Student: The site on this target, a bacterial GIY-YIG domain-containing protein, has a tryptophan on a strand, with helices nearby. An 83-residue minibinder is modelled against it.

The target sequence is MIACYILRCADLSYYVGSTRNLEHRLEQHASGMGSAYTAKRLPVELMWFAEFDRIDDAYLLEKRIQGWSRAKREALIAGRFNDLPALSRKKFPRAAG

The starting binder is DRRLTIHNPDFTADVHLFRDARGRHVAEARVRPHRARPDDPTPDPVLQILLDPAGHLRNFRPVGEPEARFALRLALELLEARQ

Predicted starting complex, target first:
Amino acid sequence: MIACYILRCADLSYYVGSTRNLEHRLEQHASGMGSAYTAKRLPVELMWFAEFDRIDDAYLLEKRIQGWSRAKREALIAGRFNDLPALSRKKFPRAAG
Amino acid sequence: DRRLTIHNPDFTADVHLFRDARGRHVAEARVRPHRARPDDPTPDPVLQILLDPAGHLRNFRPVGEPEARFALRLALELLEARQ
């Protein structure tokens, strides 16, 4: 499955990633073959994931979450993310009509 | 169209991002709570919002499950990330 995911590491830090095959990627992380970061911080636990139909969208979300604070990542995991600054002054492109 | 499925411990949310015939951005979320009782007849919440190019939520409806609002806010992050 194509996914963006969040692992909690043994030191309670979070690792954010994206992959074309979540099950395989989680096996890599659990065996210490996933990344240098997680290999030094085993065991890891899958805390959250989102499944996508396109890897580009999983990657975009990964990069977005990587810019978030720890508190915002925890709110995402808990499913109580009710204070999004979704109405920032930045505007989306006007659709052709 | 773009689709994602969010997997949280207490619910799954299906999100569909598309442009309507007038080119407006639409986000629709269907929330499937992880029900403690399998025979619970409660319908799955569905929430839809429209965004205009000025960034106003002119068709935003404040009524809806917290999980559907959460899923739609995440969809807005995806739209913003492509900018």

How does the binder meet that tryptophan?

Tutor: It is the target's Trp48. The binder's first strand pairs with the target strand running from Trp48 to Glu51, while a binder helix lies across Trp48 and the target's Leu61, Arg64 and Leu76. All structures and binding changes here are computed, with no measurement to confirm them. Each variant mutates the working design, the best binder so far.

Student: What happens with L51I, F70Q and L74N?

Tutor: They are predicted to impair binding severely, and no reliable pose emerges. On the binder helix, Phe70 had covered the target's Leu76, Gly79 and Phe81, and Leu74 had met its Trp48, Leu61 and Leu76. Polar amides probably suit this greasy patch poorly. The binder's Leu51 had no lasting contact.

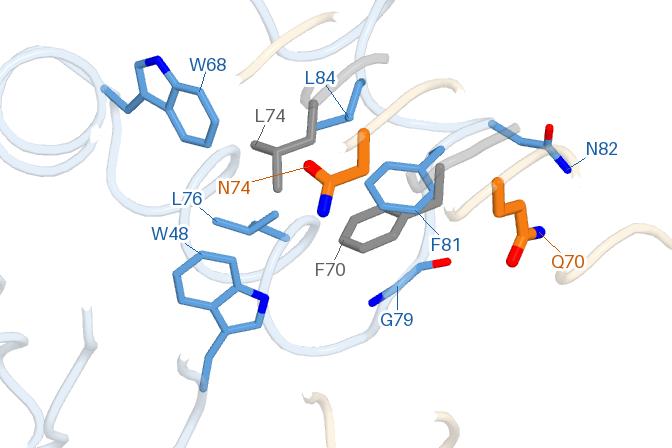
F70Q and L74N near the target's Trp48, Leu76 and Phe81, with old side chains gray, new ones orange and target residues blue. Dashes in these pictures mark polar contacts in a single prediction; a bond that most other predictions lack is treated as absent in the text.

Student: And D1E, H7V and P53V?

Tutor: The modelled interaction gets weaker, and the binder's placement is uncertain. Its Asp1 had a backbone hydrogen bond with the target's Arg54, and its His7 lay against the target's Phe49, paired backbone to backbone. Binder Pro53 had no stable contact. The cause could lie with any of them.

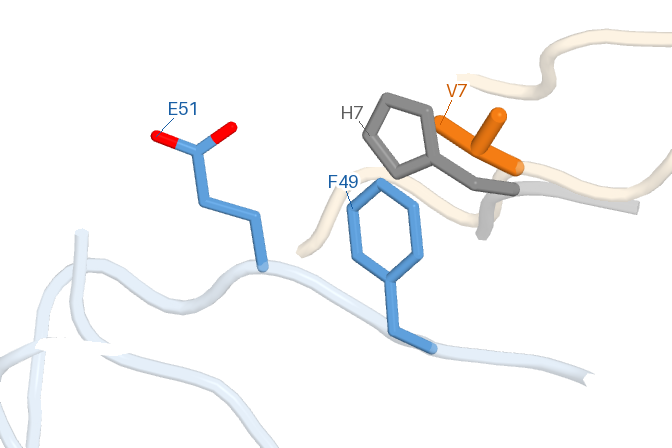
H7V beside the target's Phe49 and Glu51.

Student: How about F11L, F70M and E80N?

Tutor: That set is predicted to be harmful. Binder position 11 leaves the target's Gly79, and position 80 loses its salt bridge to the target's Arg64. Methionine keeps the partners Phe70 had, but the binder shifts, and its Leu74 comes away from the target's Trp48 and Leu61. Flexible methionine may brace the helix less well than a ring.

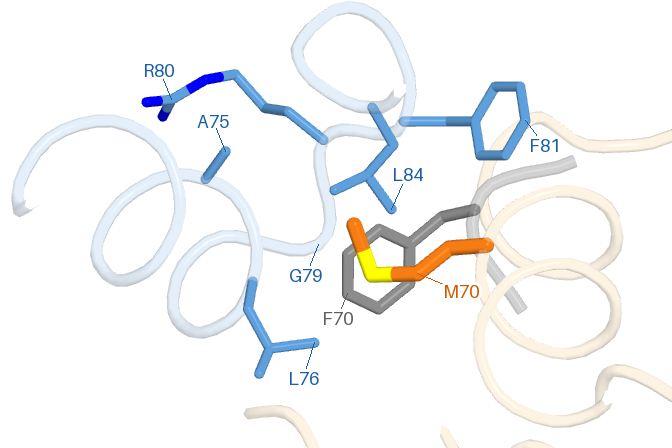
F70M with the target's Leu76, Gly79 and Phe81.

Student: What do N8L, F11L and Q83Y do?

Tutor: Predicted binding weakens, without a dependable pose. The binder's Asn8 had hydrogen-bonded to the target's Trp48 and the backbone of its Leu76 and Ile77, which a leucine side chain cannot do. Shrinking binder Phe11 may also uncover the target's Gly79. Binder Gln83 had no regular partner.

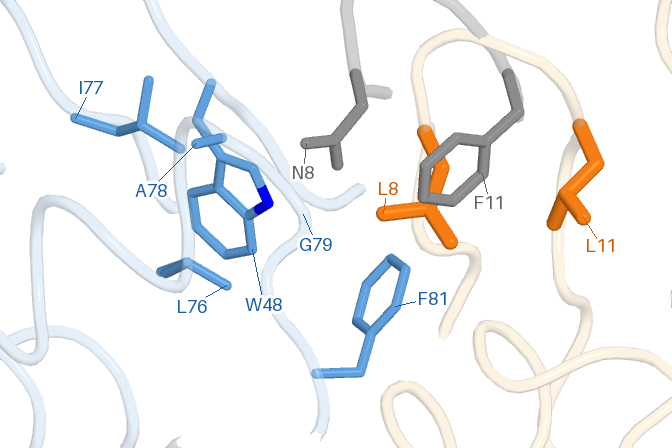
N8L and F11L near the target's Trp48, Ile77 and Gly79.

Student: What about R2F, R73Y and L76Q?

Tutor: They are predicted to be harmless, with no real gain. Binder position 2 gives up its salt bridge and only grazes the target's Asp57. The new Tyr73 keeps the contact with the target's Leu84 and adds its Pro85, perhaps compensating. The binder's own position 76 stays out of contact.

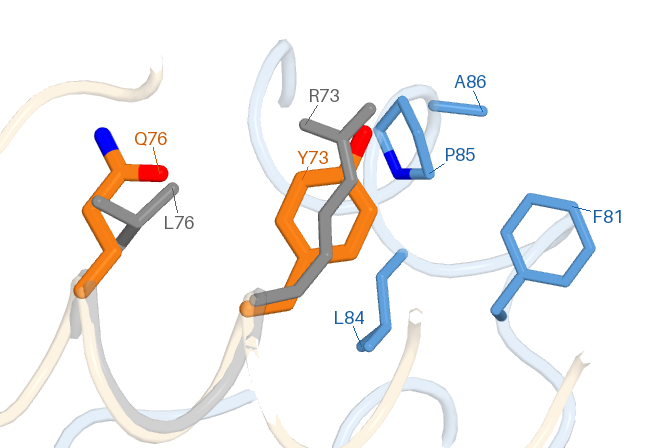
R73Y and L76Q with the target's Phe81, Leu84 and Pro85.

Student: And T5F, R19W and E80A?

Tutor: These are predicted to impair binding, leaving the pose unresolved. The binder's Thr5 had paired through its backbone with the target's Glu51, while binder Arg19 had no lasting contact. Alanine cannot keep the salt bridge from position 80 to the target's Arg64, one possible cost.

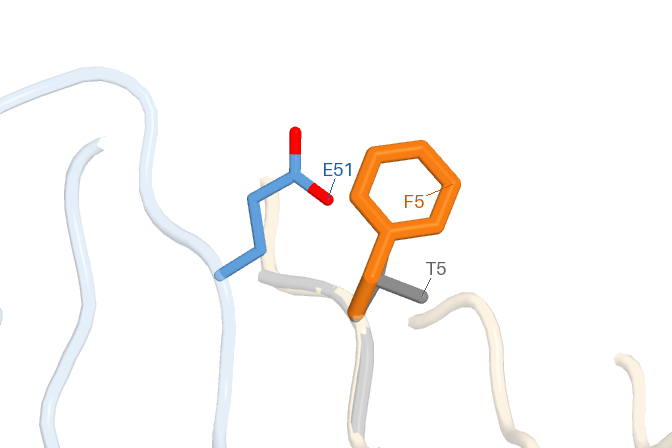
T5F beside the target's Glu51.

Student: How do T5Q and R22M fare?

Tutor: The modelled interaction weakens. Binder position 5 still pairs with the target's Glu51, and position 22 remains out of contact. Yet the binder moves: its Arg2 meets the target's Arg54, while its helix loses contact with the target's Trp48, Leu61 and Trp68. The local contacts do not explain that movement.

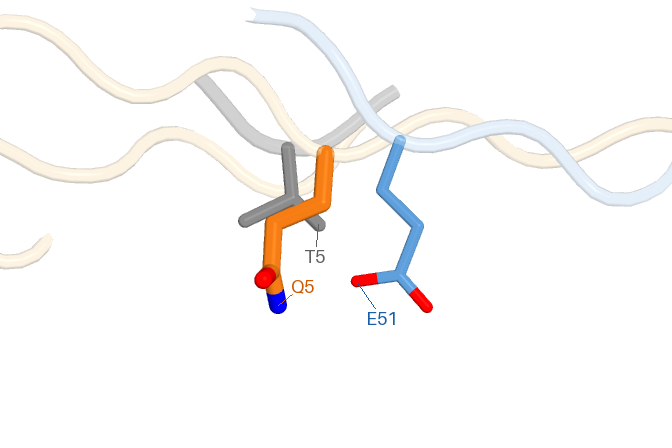
T5Q next to the target's Glu51.

Student: What of H7M, L51M and F70L?

Tutor: They are predicted to be very harmful, and no trustworthy pose is found. The binder's His7 had rested on the target's Phe49, and binder Leu51 had no steady partner. Leucine keeps position 70 hydrophobic, but may lack the flat face needed over the target's Gly79 and Phe81.

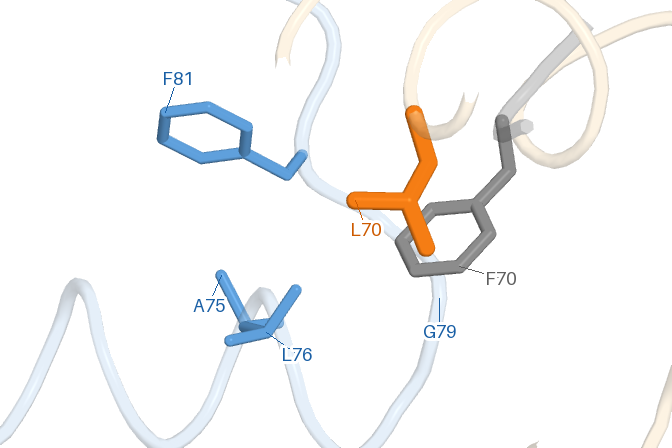
F70L with the target's Leu76, Gly79 and Phe81.

Student: And D1S and P62G, both in loops?

Tutor: The pair is predicted to improve binding and enters the working design. Binder position 1 trades its hydrogen bond with the target's Arg54 for a faint touch on its Asp53, and position 62 stays out of contact. The pose shifts, and the binder's Arg3 gains backbone hydrogen bonding with that Asp53. Longer strand pairing may be the benefit, though neither mutation can be credited alone.

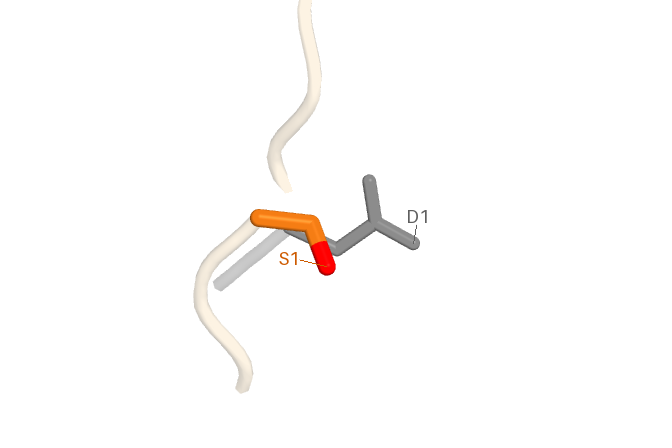
A close-up of D1S, with no target residue near enough to be drawn.

Student: What comes of G55E, E77Q and E80P?

Tutor: Predicted binding is about unchanged, so they are left behind. Binder position 77 touches the target's Trp68 before and after, and has no salt bridge to lose in this working design. Position 55 loses a slight contact with the target's Lys91 and Phe92, as does position 80 with its Arg64. The binder also shifts, and its Arg82 loses a salt bridge to the target's Asp57 but escapes the like charge of its Arg54, which may balance out.

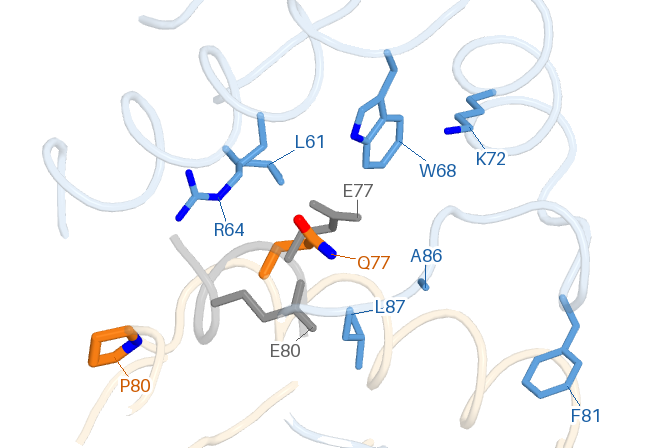
E77Q and E80P near the target's Arg64, Trp68 and Lys72.

Student: How about L4M, F70Y and R73G?

Tutor: The modelled interaction gets stronger, and all three are kept. The binder's Met4 retains the target's Phe52 and also reaches its Ala50. Tyr70 preserves the ring's contacts and adds hydrogen bonds to the target's Trp48 and Leu76 backbone, just as binder Asn8 loses them. Gly73 only skims the target's Phe81 and Leu84, where arginine had rested, while binder Leu74 now reaches that Phe81. A ring with a polar tip seems well matched here, although its share is not isolated.

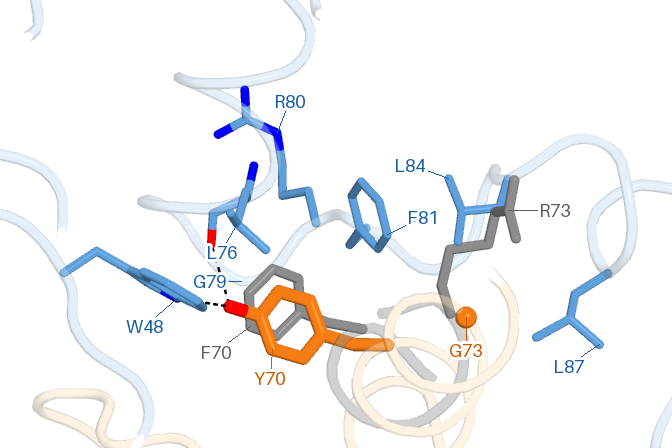
F70Y and R73G with the target's Trp48, Leu76, Phe81 and Leu84.

Student: And V63D, G73I and E77K?

Tutor: They are predicted to impair binding greatly. The binder's Glu77 had a salt bridge to the target's Arg64 and lay against its Trp68, Phe81 and Leu84. Lysine, plausibly repelled, meets the target's Pro85 instead. Ile73 presses on the target's Phe81, Leu84 and Leu87, but binder Leu74 loses Phe81. Binder position 63 also lets go of the target's Arg94 and Ala95.

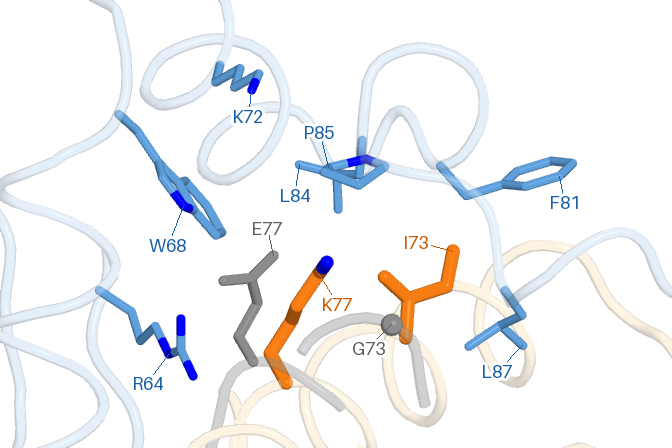
E77K and G73I near the target's Arg64, Trp68, Lys72 and Phe81.

Student: What happens with H7M, L78Y and R82K?

Tutor: The modelled interaction becomes much weaker. The binder's Met7 keeps the contacts with the target's Phe49. Lys82 stays on the target's Leu60 and gains a salt bridge to its Asp57. Tyr78 hydrogen-bonds to that Asp57 but loses the target's Leu61, and the binder also releases the target's Phe92. The new polar bonds apparently cannot repay the lost hydrophobic contact.

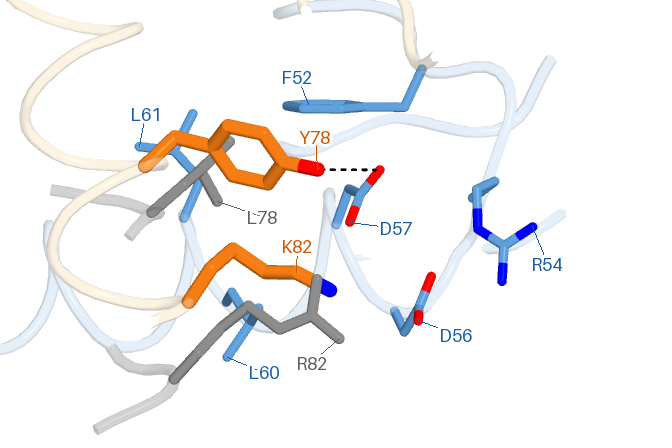
L78Y and R82K with the target's Asp57, Leu60 and Leu61.

Student: What about V63G, Y70V and L74E?

Tutor: Predicted binding falls sharply, with no credible pose. Valine has neither the ring nor the hydroxyl of binder Tyr70, and glutamate puts a charge where Leu74 met the target's Trp48, Leu61, Leu76 and Phe81. Both are likely costly. Glycine also removes the binder side chain that touched the target's Arg94 and Ala95.

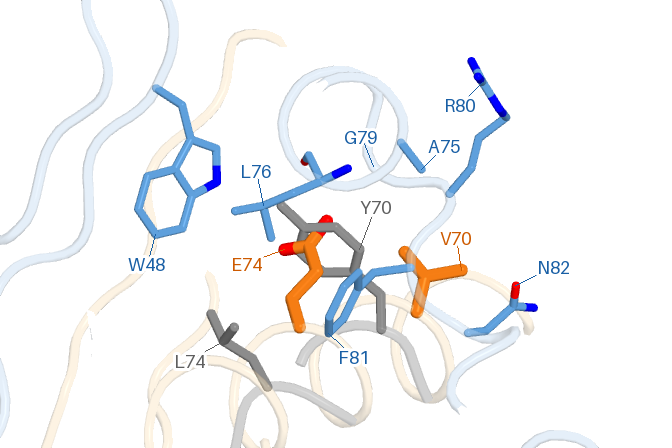
L74E and Y70V, overlaid on the working design's pose, near the target's Trp48, Leu76 and Phe81.

Student: And H7N, V63T and E65V?

Tutor: These are predicted to be harmless but no better, and are not kept. The binder's Asn7 still touches the target's Phe49, without the backbone pairing, and binder Ile6 leaves the target's Trp48. Thr63 drops the target's Arg94 and Ala95, suggesting that contact is dispensable, while position 65 has no partner either way. Binder Arg2 settles against the target's Asp57, possibly offsetting the losses.

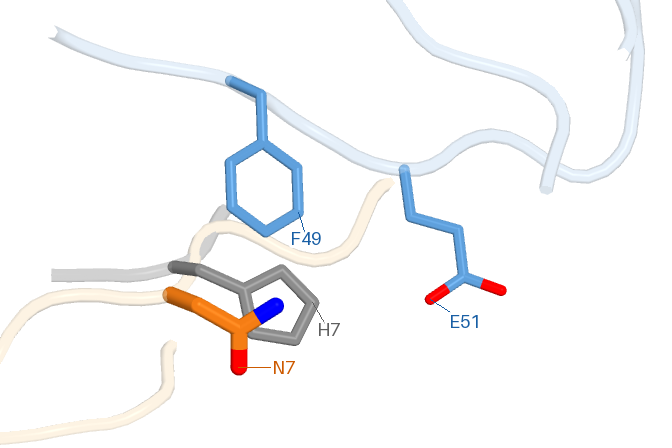
H7N beside the target's Phe49 and Glu51.

Student: How do R69Q, L74K and E80D fare?

Tutor: A large loss of binding is predicted, and the pose cannot be trusted. Lysine brings charge into the hydrophobic seat of binder Leu74, the likeliest problem. However, binder Arg69 had touched the target's Phe92, and the shorter Asp80 may miss the salt bridge to the target's Arg64.

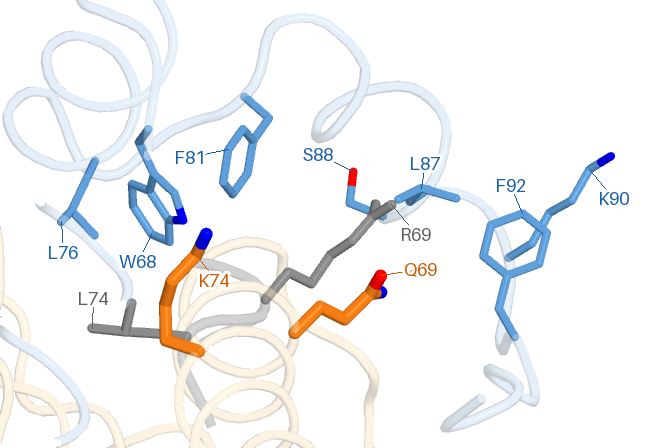
L74K and R69Q near the target's Leu76, Phe81 and Phe92.

Student: What do R2Y, N8V and P9R do?

Tutor: They are predicted to be helpful and join the working design. The binder's Arg2 had a salt bridge to the target's Asp57 but sat near its positive Arg54. Tyrosine removes that like-charge pairing and lies against the target's Phe52 and Asp57. Val8 rests on the target's Gly79, which asparagine only brushed, and position 9 stays out of contact. The pose shifts, bringing binder Leu78 onto the target's Phe52 and releasing its Phe92. Better hydrophobic cover may explain the gain.

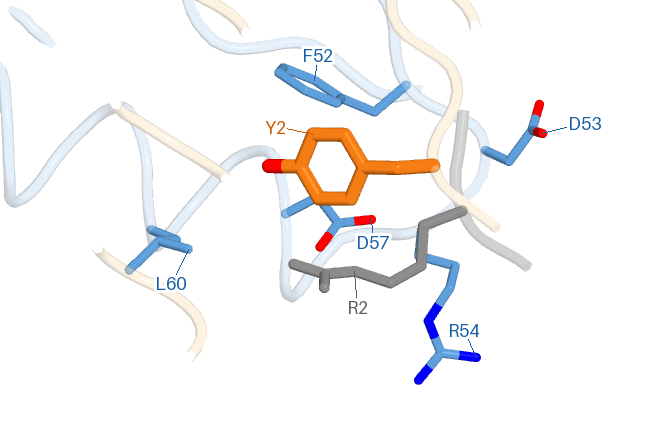
R2Y with the target's Phe52, Arg54 and Asp57.

Student: And H7E and A54E?

Tutor: The pair is predicted to impair binding. The binder's Glu7 keeps both pairing and contact with the target's Phe49, and position 54 stays out of contact, but binder Val8 loses the target's Gly79. Repulsion from the target's nearby Glu51 is conceivable, though the contacts do not establish it.

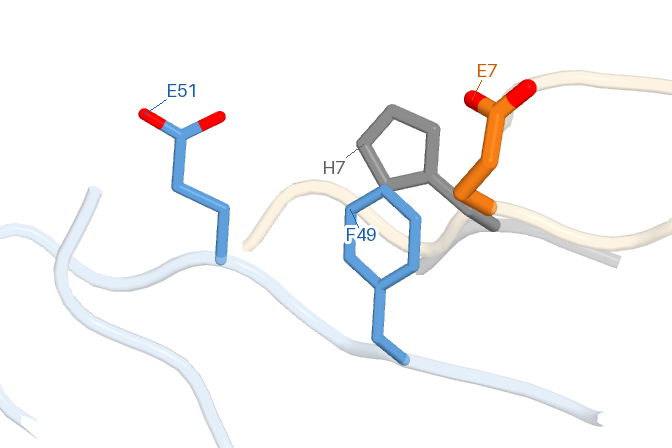
H7E next to the target's Phe49 and Glu51.

Student: Which design is best overall?

Tutor: The one carrying D1S, R2Y, L4M, N8V, P9R, P62G, F70Y and R73G. It is predicted to bind far better than the start, and its modelled interface is a confident one.

Its sequence is SYRMTIHVRDFTADVHLFRDARGRHVAEARVRPHRARPDDPTPDPVLQILLDPAGHLRNFRGVGEPEARYALGLALELLEARQ

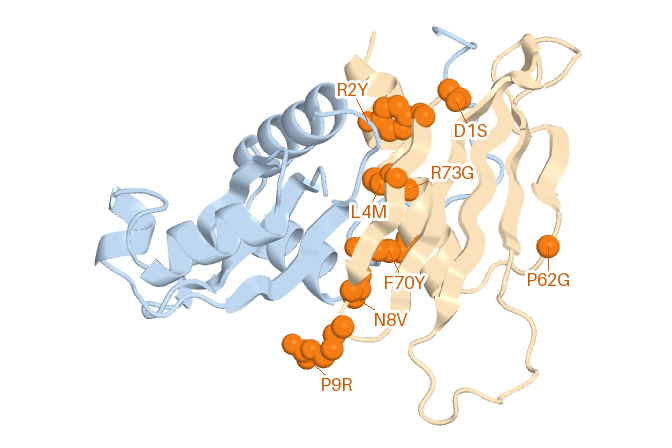
The whole final complex, with the target pale blue, the binder pale orange and side chains that differ from the start as orange spheres.

Student: So what does this target want from a binder?

Tutor: Mutations always came in groups, so single-position lessons are inferences. The predictions favor a binder strand paired through positions 5 and 7 with the target's Glu51 and Phe49. Along it, Tyr2 and Met4 cover the target's Phe52, Ile6 meets its Trp48, and Val8, with nearby Phe11, covers its Gly79.

On the binder helix, they favor an aromatic ring at 70, preferably tyrosine, which can hydrogen-bond to the target's Trp48 and Leu76 backbone. Leucines at 74 and 78 fill the hydrophobic surface, and position 73 can be small. At the rim, binder Glu77 pairs with the target's Arg64 and Lys72, and binder Arg82 with its Asp57.

They disfavor polar or charged residues at binder position 74, losing the ring at 70, positive charge at 77, and giving up hydrophobic contact at 78 for a hydrogen bond.